Reshaping a nanobody against a putative RNA-binding protein

The target was a putative RNA-binding protein from Hamiltosporidium, or possibly one domain of it. Its site spanned a helix, an adjoining loop and strand, and a stretch near the C-terminus. The binder was a 116-residue nanobody. All structures and outcomes here were computed, not measured.

Target sequence: MIFRAHISNLHKSCTQETLLKEFKGYSNILEIKVPKNKYGYNKGYAFIDFSSSVEYLRFIKENNGTFINGKPIKIRKSKNSPLNENMVIYKK

Starting nanobody: EVQLVESGGGQVETGGSLRLSCQASGSTNGIYNMAWFRQRPGKEREFVATINLVTGTPTYGSSVKGRFTISRDNAKSTVYLQMNSLKPEDTAVYYCYALLFKGTSWGQGTQVTVSS

Computed backbone of the complex, before any changes:
Amino acid sequence: MIFRAHISNLHKSCTQETLLKEFKGYSNILEIKVPKNKYGYNKGYAFIDFSSSVEYLRFIKENNGTFINGKPIKIRKSKNSPLNENMVIYKK
Amino acid sequence: EVQLVESGGGQVETGGSLRLSCQASGSTNGIYNMAWFRQRPGKEREFVATINLVTGTPTYGSSVKGRFTISRDNAKSTVYLQMNSLKPEDTAVYYCYALLFKGTSWGQGTQVTVSS
């Protein structure tokens, strides 16, 4: 089962690499999606997919409000969490 | 860039076993995690298993827990999927997947067919 967290209030320079380096201590991240605008900057939010509910809940508790590139991020459970779906679709 | 090559697919009877391998090549230092997904006929791609490459900690999808085992050989940049107690519903194309610090990578897939 896949557990999706929503991260908001991201500095526009944050990338997948920025976030994975920040979160190197989490063992079960399957993907980070960082939607970008037409100028190549992120839209201020990202999704992080976990394969472990324990790691997912720990991630939210420990990292909400952490400063990344000078901004405090906000982390919440996604309301369209995989708990309401059998799988997350990963396209090539 | 990271290339992933799966092997070990084939045909097996219900109750049988197969072992899949996925070898990564290229800039393998850029790999954060590796995983297996599968796509059953007419279905969307679904999560099967993942393993943390540093700690060796595995996680499984509910449909395969207790029957499949993921493991790694970091010296060979390879992950394995041991599939036991196979059922016809396990028939699928199995894809190796890597989460990179910069992007993602998918293998081309290997067919597993479980006959009744």

Numbering runs sequentially along each chain, not by an antibody scheme. Every change was made in the binder, on the current lead, which at first was the starting design.

The first mutant combined Y32F, T57S and T104G. In CDR1, Y32 lay against target L20 and I29 and hydrogen-bonded to the backbone of target F23 and Y26. T57 had no steady contact, and T104 grazed target E31. With these changes, predicted affinity fell steeply. No reliable binding pose emerged, and the loss could not be assigned to any one change.

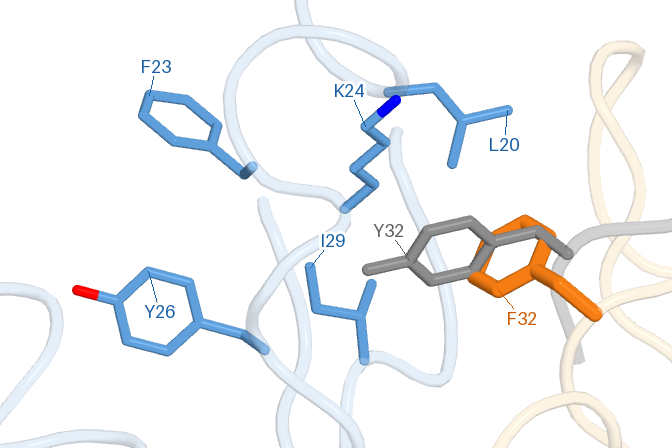
Y32F beside target L20, F23, Y26 and I29, with the old side chain gray, the new one orange and target residues blue. In every panel, a dashed line is a polar contact in that particular model; the discussion ignores those that don't recur across predictions.

Y97I replaced a CDR3 tyrosine that hydrogen-bonded to the backbone of target L30. Predicted affinity went far down, and the binder could not be placed with confidence. Isoleucine is shorter and has no hydroxyl, so it presumably could not keep this link to the strand.

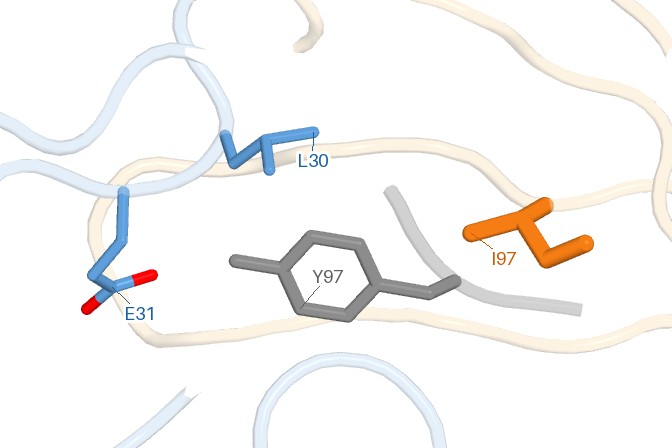
Y97I near target L30 and E31.

Y32R, N33L and G103L came together. Besides Y32, they altered N33, which bonded to the backbone of target S27 and I29, and G103, whose backbone bonded to target Q16. The mutant was classed as strongly affinity-reducing in the prediction, with no dependable pose. Leucine cannot reproduce asparagine's side-chain hydrogen bonds, although any of the changes could have been responsible.

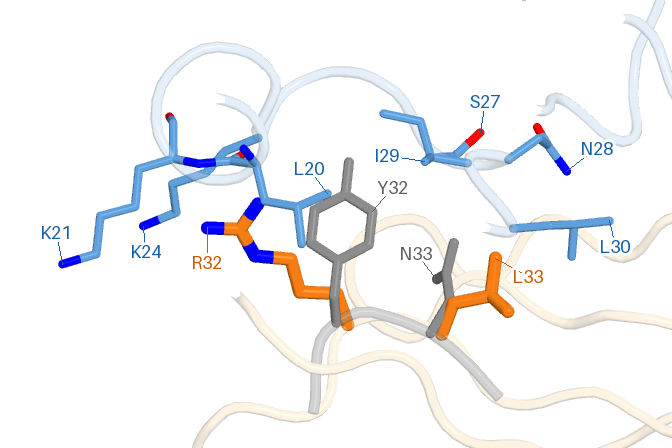
Y32R and N33L, laid onto the earlier design's pose, near target L20, S27 and I29.

Y32I alone exchanged the ring beside target L20 and I29 for a branched aliphatic group. The model suggested much weaker binding and settled on no clear arrangement. Hydrophobicity by itself was apparently not enough here.

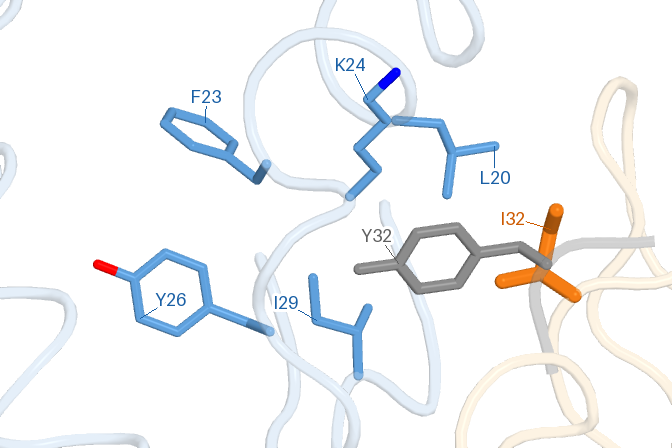
Y32I beside target L20, F23, Y26 and I29.

L99V shortened a CDR3 leucine nestled among target L20, I29, L30 and E31. The modelled complex appeared far less stable than the current lead's, and its geometry was uncertain. Valine probably lacked the reach to fill the space between helix and strand.

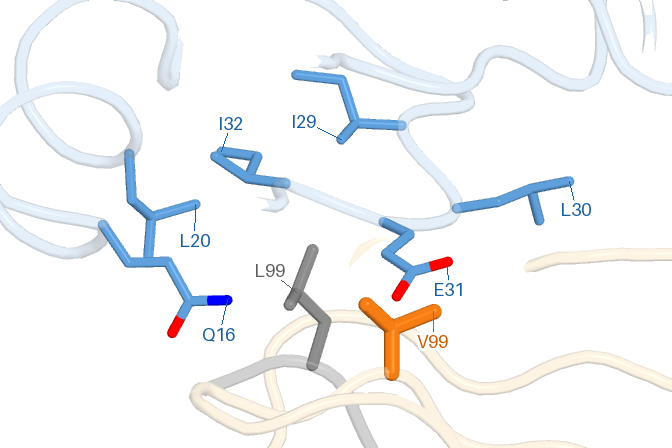
L99V among target L20, I29, L30 and E31.

T59E altered a CDR2 threonine that hydrogen-bonded to target N28 and touched target S51. Predicted affinity climbed, and this mutant became the current lead. The glutamate rested against target N28 and S52, while binder Y97 gained contact with target L30 and binder T50 lost it. A longer polar side chain may have suited this polar edge, though no salt bridge appeared to explain the gain.

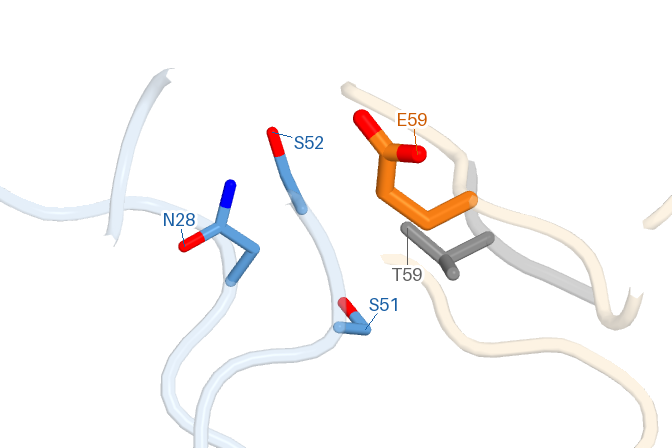
T59E near target N28, S51 and S52.

Y32A and L100I removed the ring beside target L20 and altered a CDR3 residue whose backbone bonded to target Q16. Computed affinity dropped sharply, with no trustworthy pose. Losing the ring was a plausible cause, given Y32I, but L100I was not tested separately.

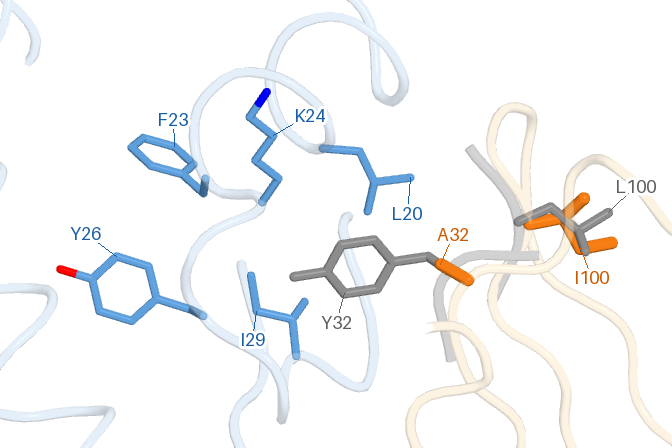
Y32A, from the mutant also carrying L100I, beside target L20, F23 and I29.

The next mutant joined Y32F, T50M and K102R. Y32 still held the target's helix and loop, T50 in CDR2 only brushed target L30 and S51, and K102 in CDR3 formed a salt bridge with target E17. The set was predicted to enhance affinity and was carried forward. F32 gave up the hydrogen bonds but lay against target L20, K24 and I29, M50 reached target N28 and L30, and R102 kept the salt bridge. Since Y32F had also appeared in the first mutant, its effect probably depended on the surrounding changes.

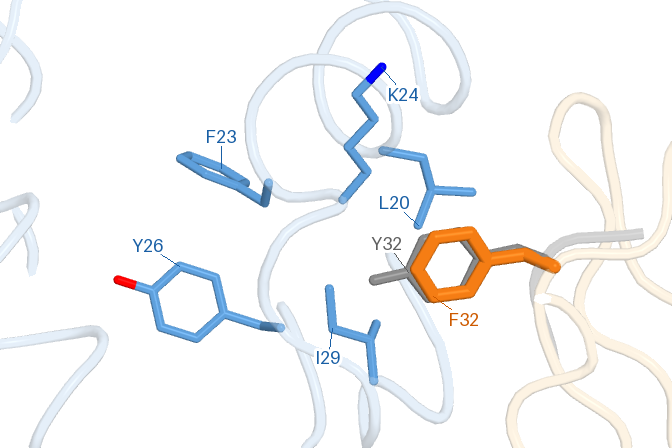
Y32F beside target L20, K24 and I29.

L99F and F101D enlarged the leucine between helix and strand and replaced a CDR3 ring lying along target E17, L20 and K21. The prediction left the binder holding the target far less tightly. F99 touched target Q16 and I32 but no longer L20 or I29, and D101 kept only a backbone bond to target Q16. Binder F32 and N33 also lost contacts. The bulkier residue 99 may have shifted the binder, and aspartate was a poor chemical match for a helix face bearing leucine and glutamate.

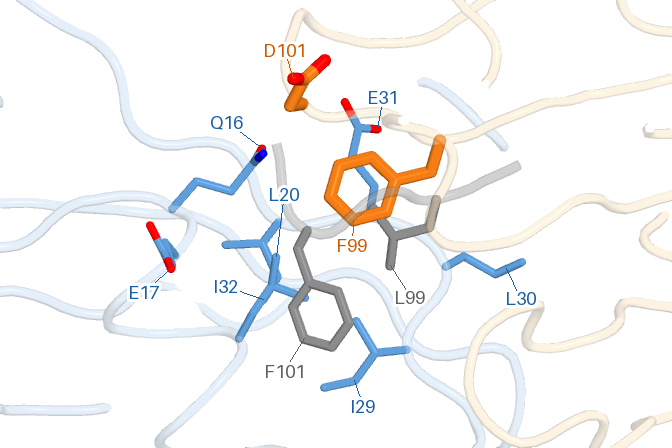
L99F and F101D near target Q16, E17, L20, L30 and I32.

E59V and F101I changed a glutamate that now only skimmed target S51 and S52, along with the same CDR3 ring. This complex appeared much less stable in the model. V59 made little contact, I101 touched only target E17, and binder L99 lost target L20. The smaller isoleucine probably covered too little of the helix, though E59V may have contributed.

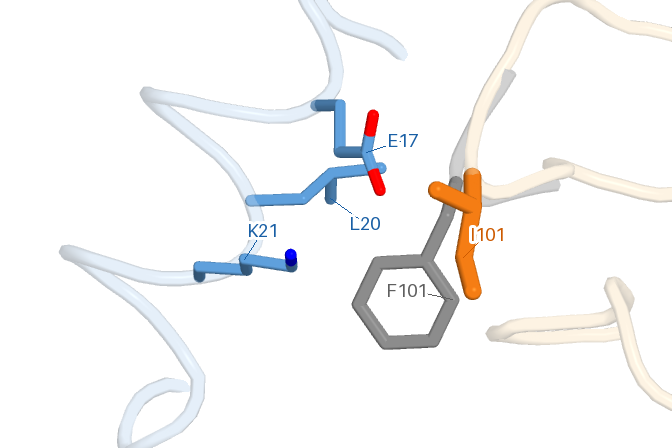
F101I beside target E17, L20 and K21.

V54D and F101W paired a CDR2 position lacking steady contact with the ring along target E17, L20 and K21. Predicted affinity rose, and both changes entered the current lead. W101 spread over target L20, K21 and K24, and its backbone bonded to target Q16 instead of E17. Binder F32 lost target I29, and D54 stayed clear of the target. The broader ring, lying against leucine and the lysines' hydrocarbon stems, was the likelier cause, although it was not isolated.

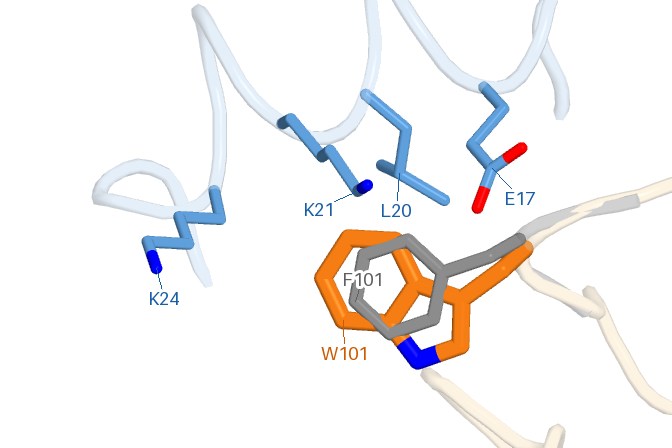
F101W beside target E17, L20, K21 and K24.

T28V, M50T and T55D followed. Binder T28 had no steady contact, M50 covered target N28 and L30, and T55 grazed target S27. Predicted affinity went down. Neither V28 nor D55 engaged the target, T50 reached only target L30, and binder F37 and Y97 lost their packing against that leucine. Thinner cover around it was a possible cause.

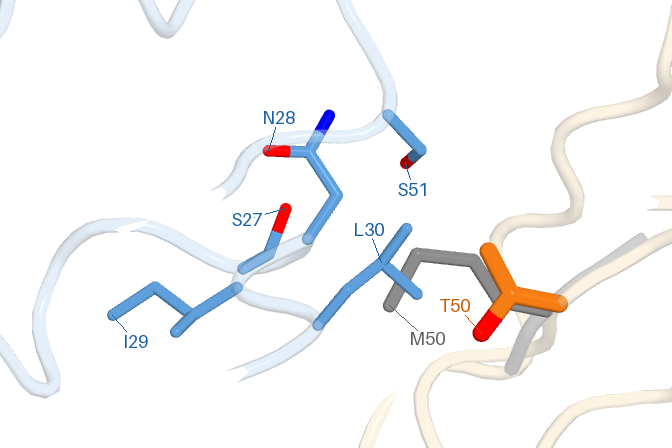
M50T near target S27, N28, L30 and S51.

M50T was then made alone, again replacing the methionine over target N28 and L30. It was classed as affinity-reducing by the prediction. T50 kept target L30 but not N28, while binder F37 lost target L30 and binder W101 lost target K24. This comparison isolated a benefit of methionine, probably from its long, flexible, nonpolar side chain filling the space beside the strand.

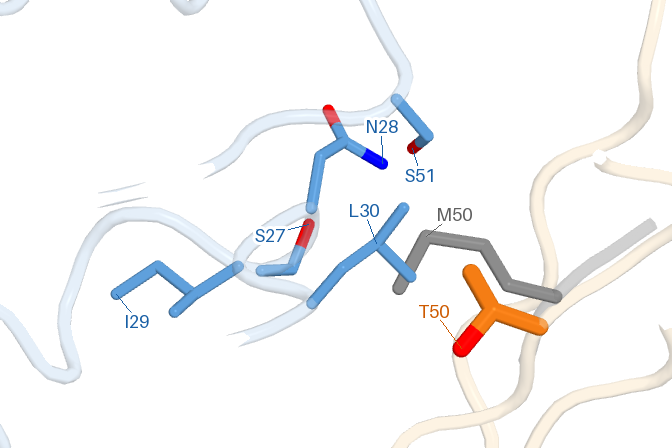
M50T alone, near target N28, I29 and L30.

F32Y, M50Q and W101N brought polar groups to positions touching target L20 and K24, N28 and L30, and L20, K21 and K24, respectively. Binding was expected to be less tight. Q50 kept its packing and added hydrogen bonds to target S51 and the I29 backbone. However, Y32 lost target K24, N101 touched only target E17, and binder L99 lost target L20. The new bonds apparently did not repay the lost cover on the helix.

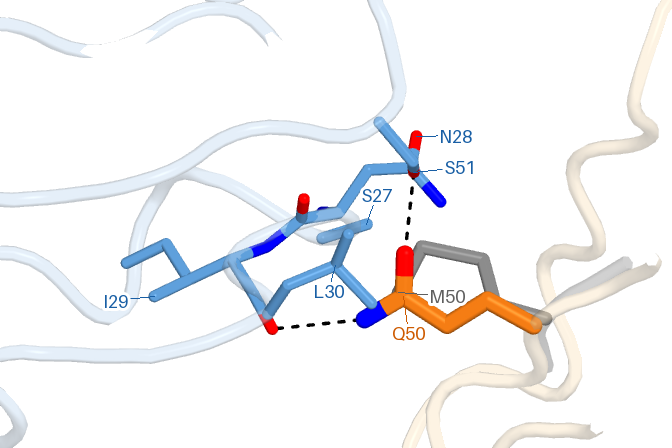
M50Q near target N28, I29, L30 and S51.

F32N, W101S and T104S shrank both rings flanking target L20 and a threonine resting on target E31. The predicted complex was far less stable than the current lead's. N32 retained only target L20, both serines made glancing contact, and binder R102 lost its packing against target E17. Small polar residues probably left the helix face exposed.

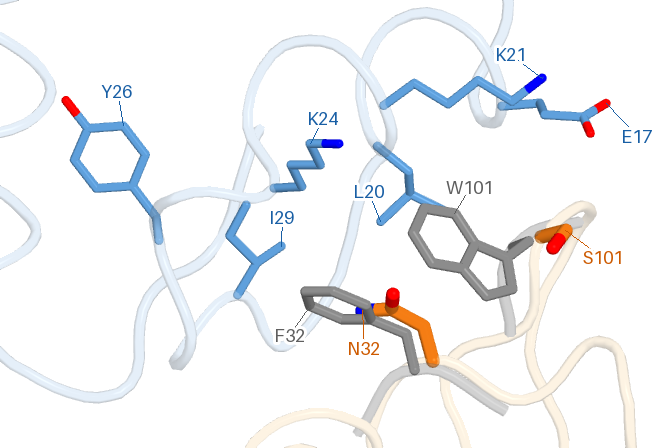
W101S and F32N near target E17, L20, K21 and K24.

L99F, L100F and R102K altered the leucine between helix and strand, the residue bonded to target Q16, and the arginine paired with target E17. Computed affinity fell a long way. F99 gained target Q16 and I32 but lost I29, and F100 scarcely met the target. K102 bonded to target Q16 through its backbone, with no salt bridge. As in the earlier L99F mutant, binder F32 lost target K24 and binder N33 lost target S27, suggesting that the ring displaced CDR1.

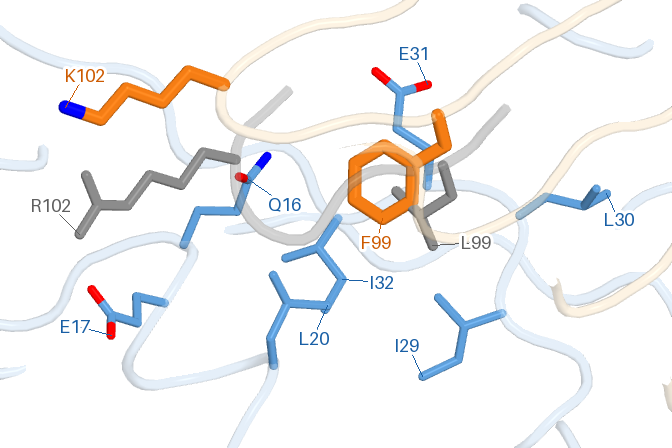
L99F and R102K near target Q16, E17, L20, I29 and I32.

E59F, L100F and R102S replaced residues that contacted target S51, Q16 and E17, respectively. Predicted affinity declined. F59 spread over target S27, N28 and S52, and F100 kept the backbone bond to target Q16, but S102 could not form the salt bridge. Losing that charge pair may have outweighed the added packing.

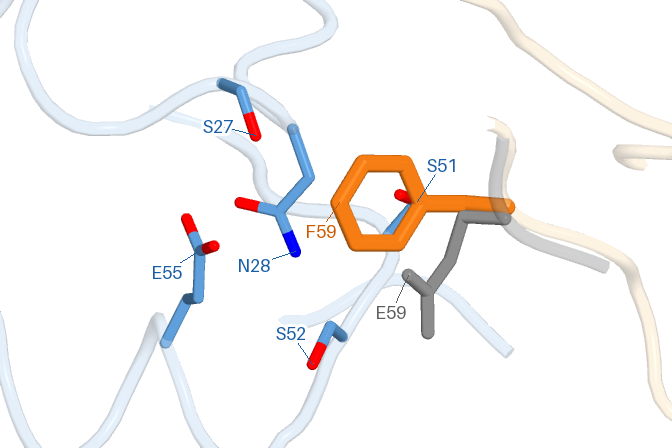
E59F near target S27, N28, S51 and S52.

T55S and Y97K changed a threonine grazing target S27 and the tyrosine that both bonded to and leaned on target L30. The pair was predicted to reduce affinity. S55 had no steady contact. K97 kept the backbone bond and gained a salt bridge to target E31, but it lost the packing on target L30, as did binder L99. Together with Y97I, this suggested that the site favored a ring and a hydrogen-bond donor in the same side chain.

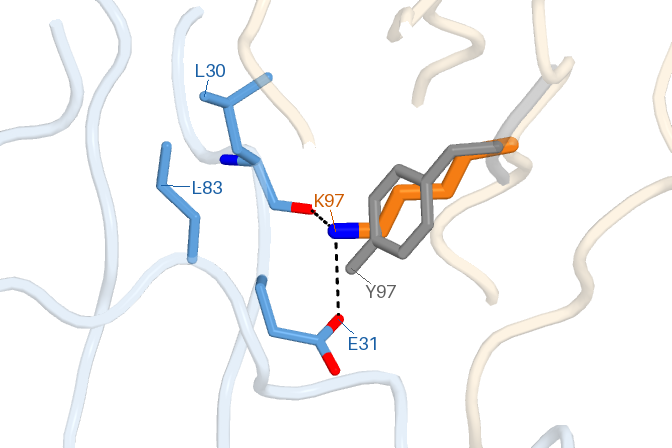
Y97K near target L30, E31 and L83.

M50T, E59T and W101Y altered the residues over target N28 and L30, beside target S51, and along target L20, K21 and K24. The model again indicated looser binding. T50 lost target N28, T59 kept target S51, and Y101 covered target E17, L20 and K21 but not K24. Because M50T alone had already been unfavorable, this mutant said little about tyrosine at 101.

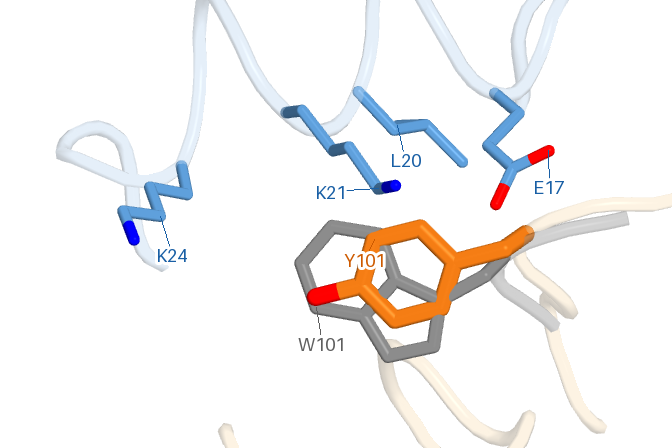
W101Y beside target E17, L20, K21 and K24.

The best design overall was therefore the lead carrying Y32F, T50M, V54D, T59E, F101W and K102R. Its interface was modelled with confidence, and its predicted binding was far better than that of the starting design.

Final nanobody: EVQLVESGGGQVETGGSLRLSCQASGSTNGIFNMAWFRQRPGKEREFVAMINLDTGTPEYGSSVKGRFTISRDNAKSTVYLQMNSLKPEDTAVYYCYALLWRGTSWGQGTQVTVSS

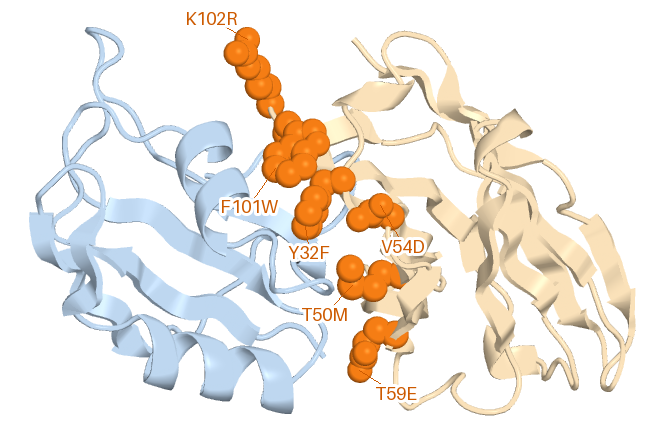
The whole final complex, with the target pale blue, the binder pale orange and side chains that differ from the start shown as orange spheres.

For this target, the predictions favored nonpolar cover over target L20 and L30, bordered by polar contacts. On the helix side, this meant aromatic rings at binder 32 and 101, with phenylalanine and tryptophan in the best design, and a positive residue at 102 facing target E17. Between helix and strand, leucine fitted position 99. Around target L30, the favored residues were tyrosine at 97 and methionine at 50, with glutamate at 59 on the polar edge. The best design also retained N33's bonds to the target backbone, CDR3's backbone bonds to target Q16, and framework contacts with target I2, L83 and M87, though none was tested alone.

The predictions disfavored mutants that removed the rings at 32, 97 or 101, made residue 99 smaller or larger, or shortened residue 50. New hydrogen bonds and salt bridges did not rescue mutants that gave up packing around the two target leucines.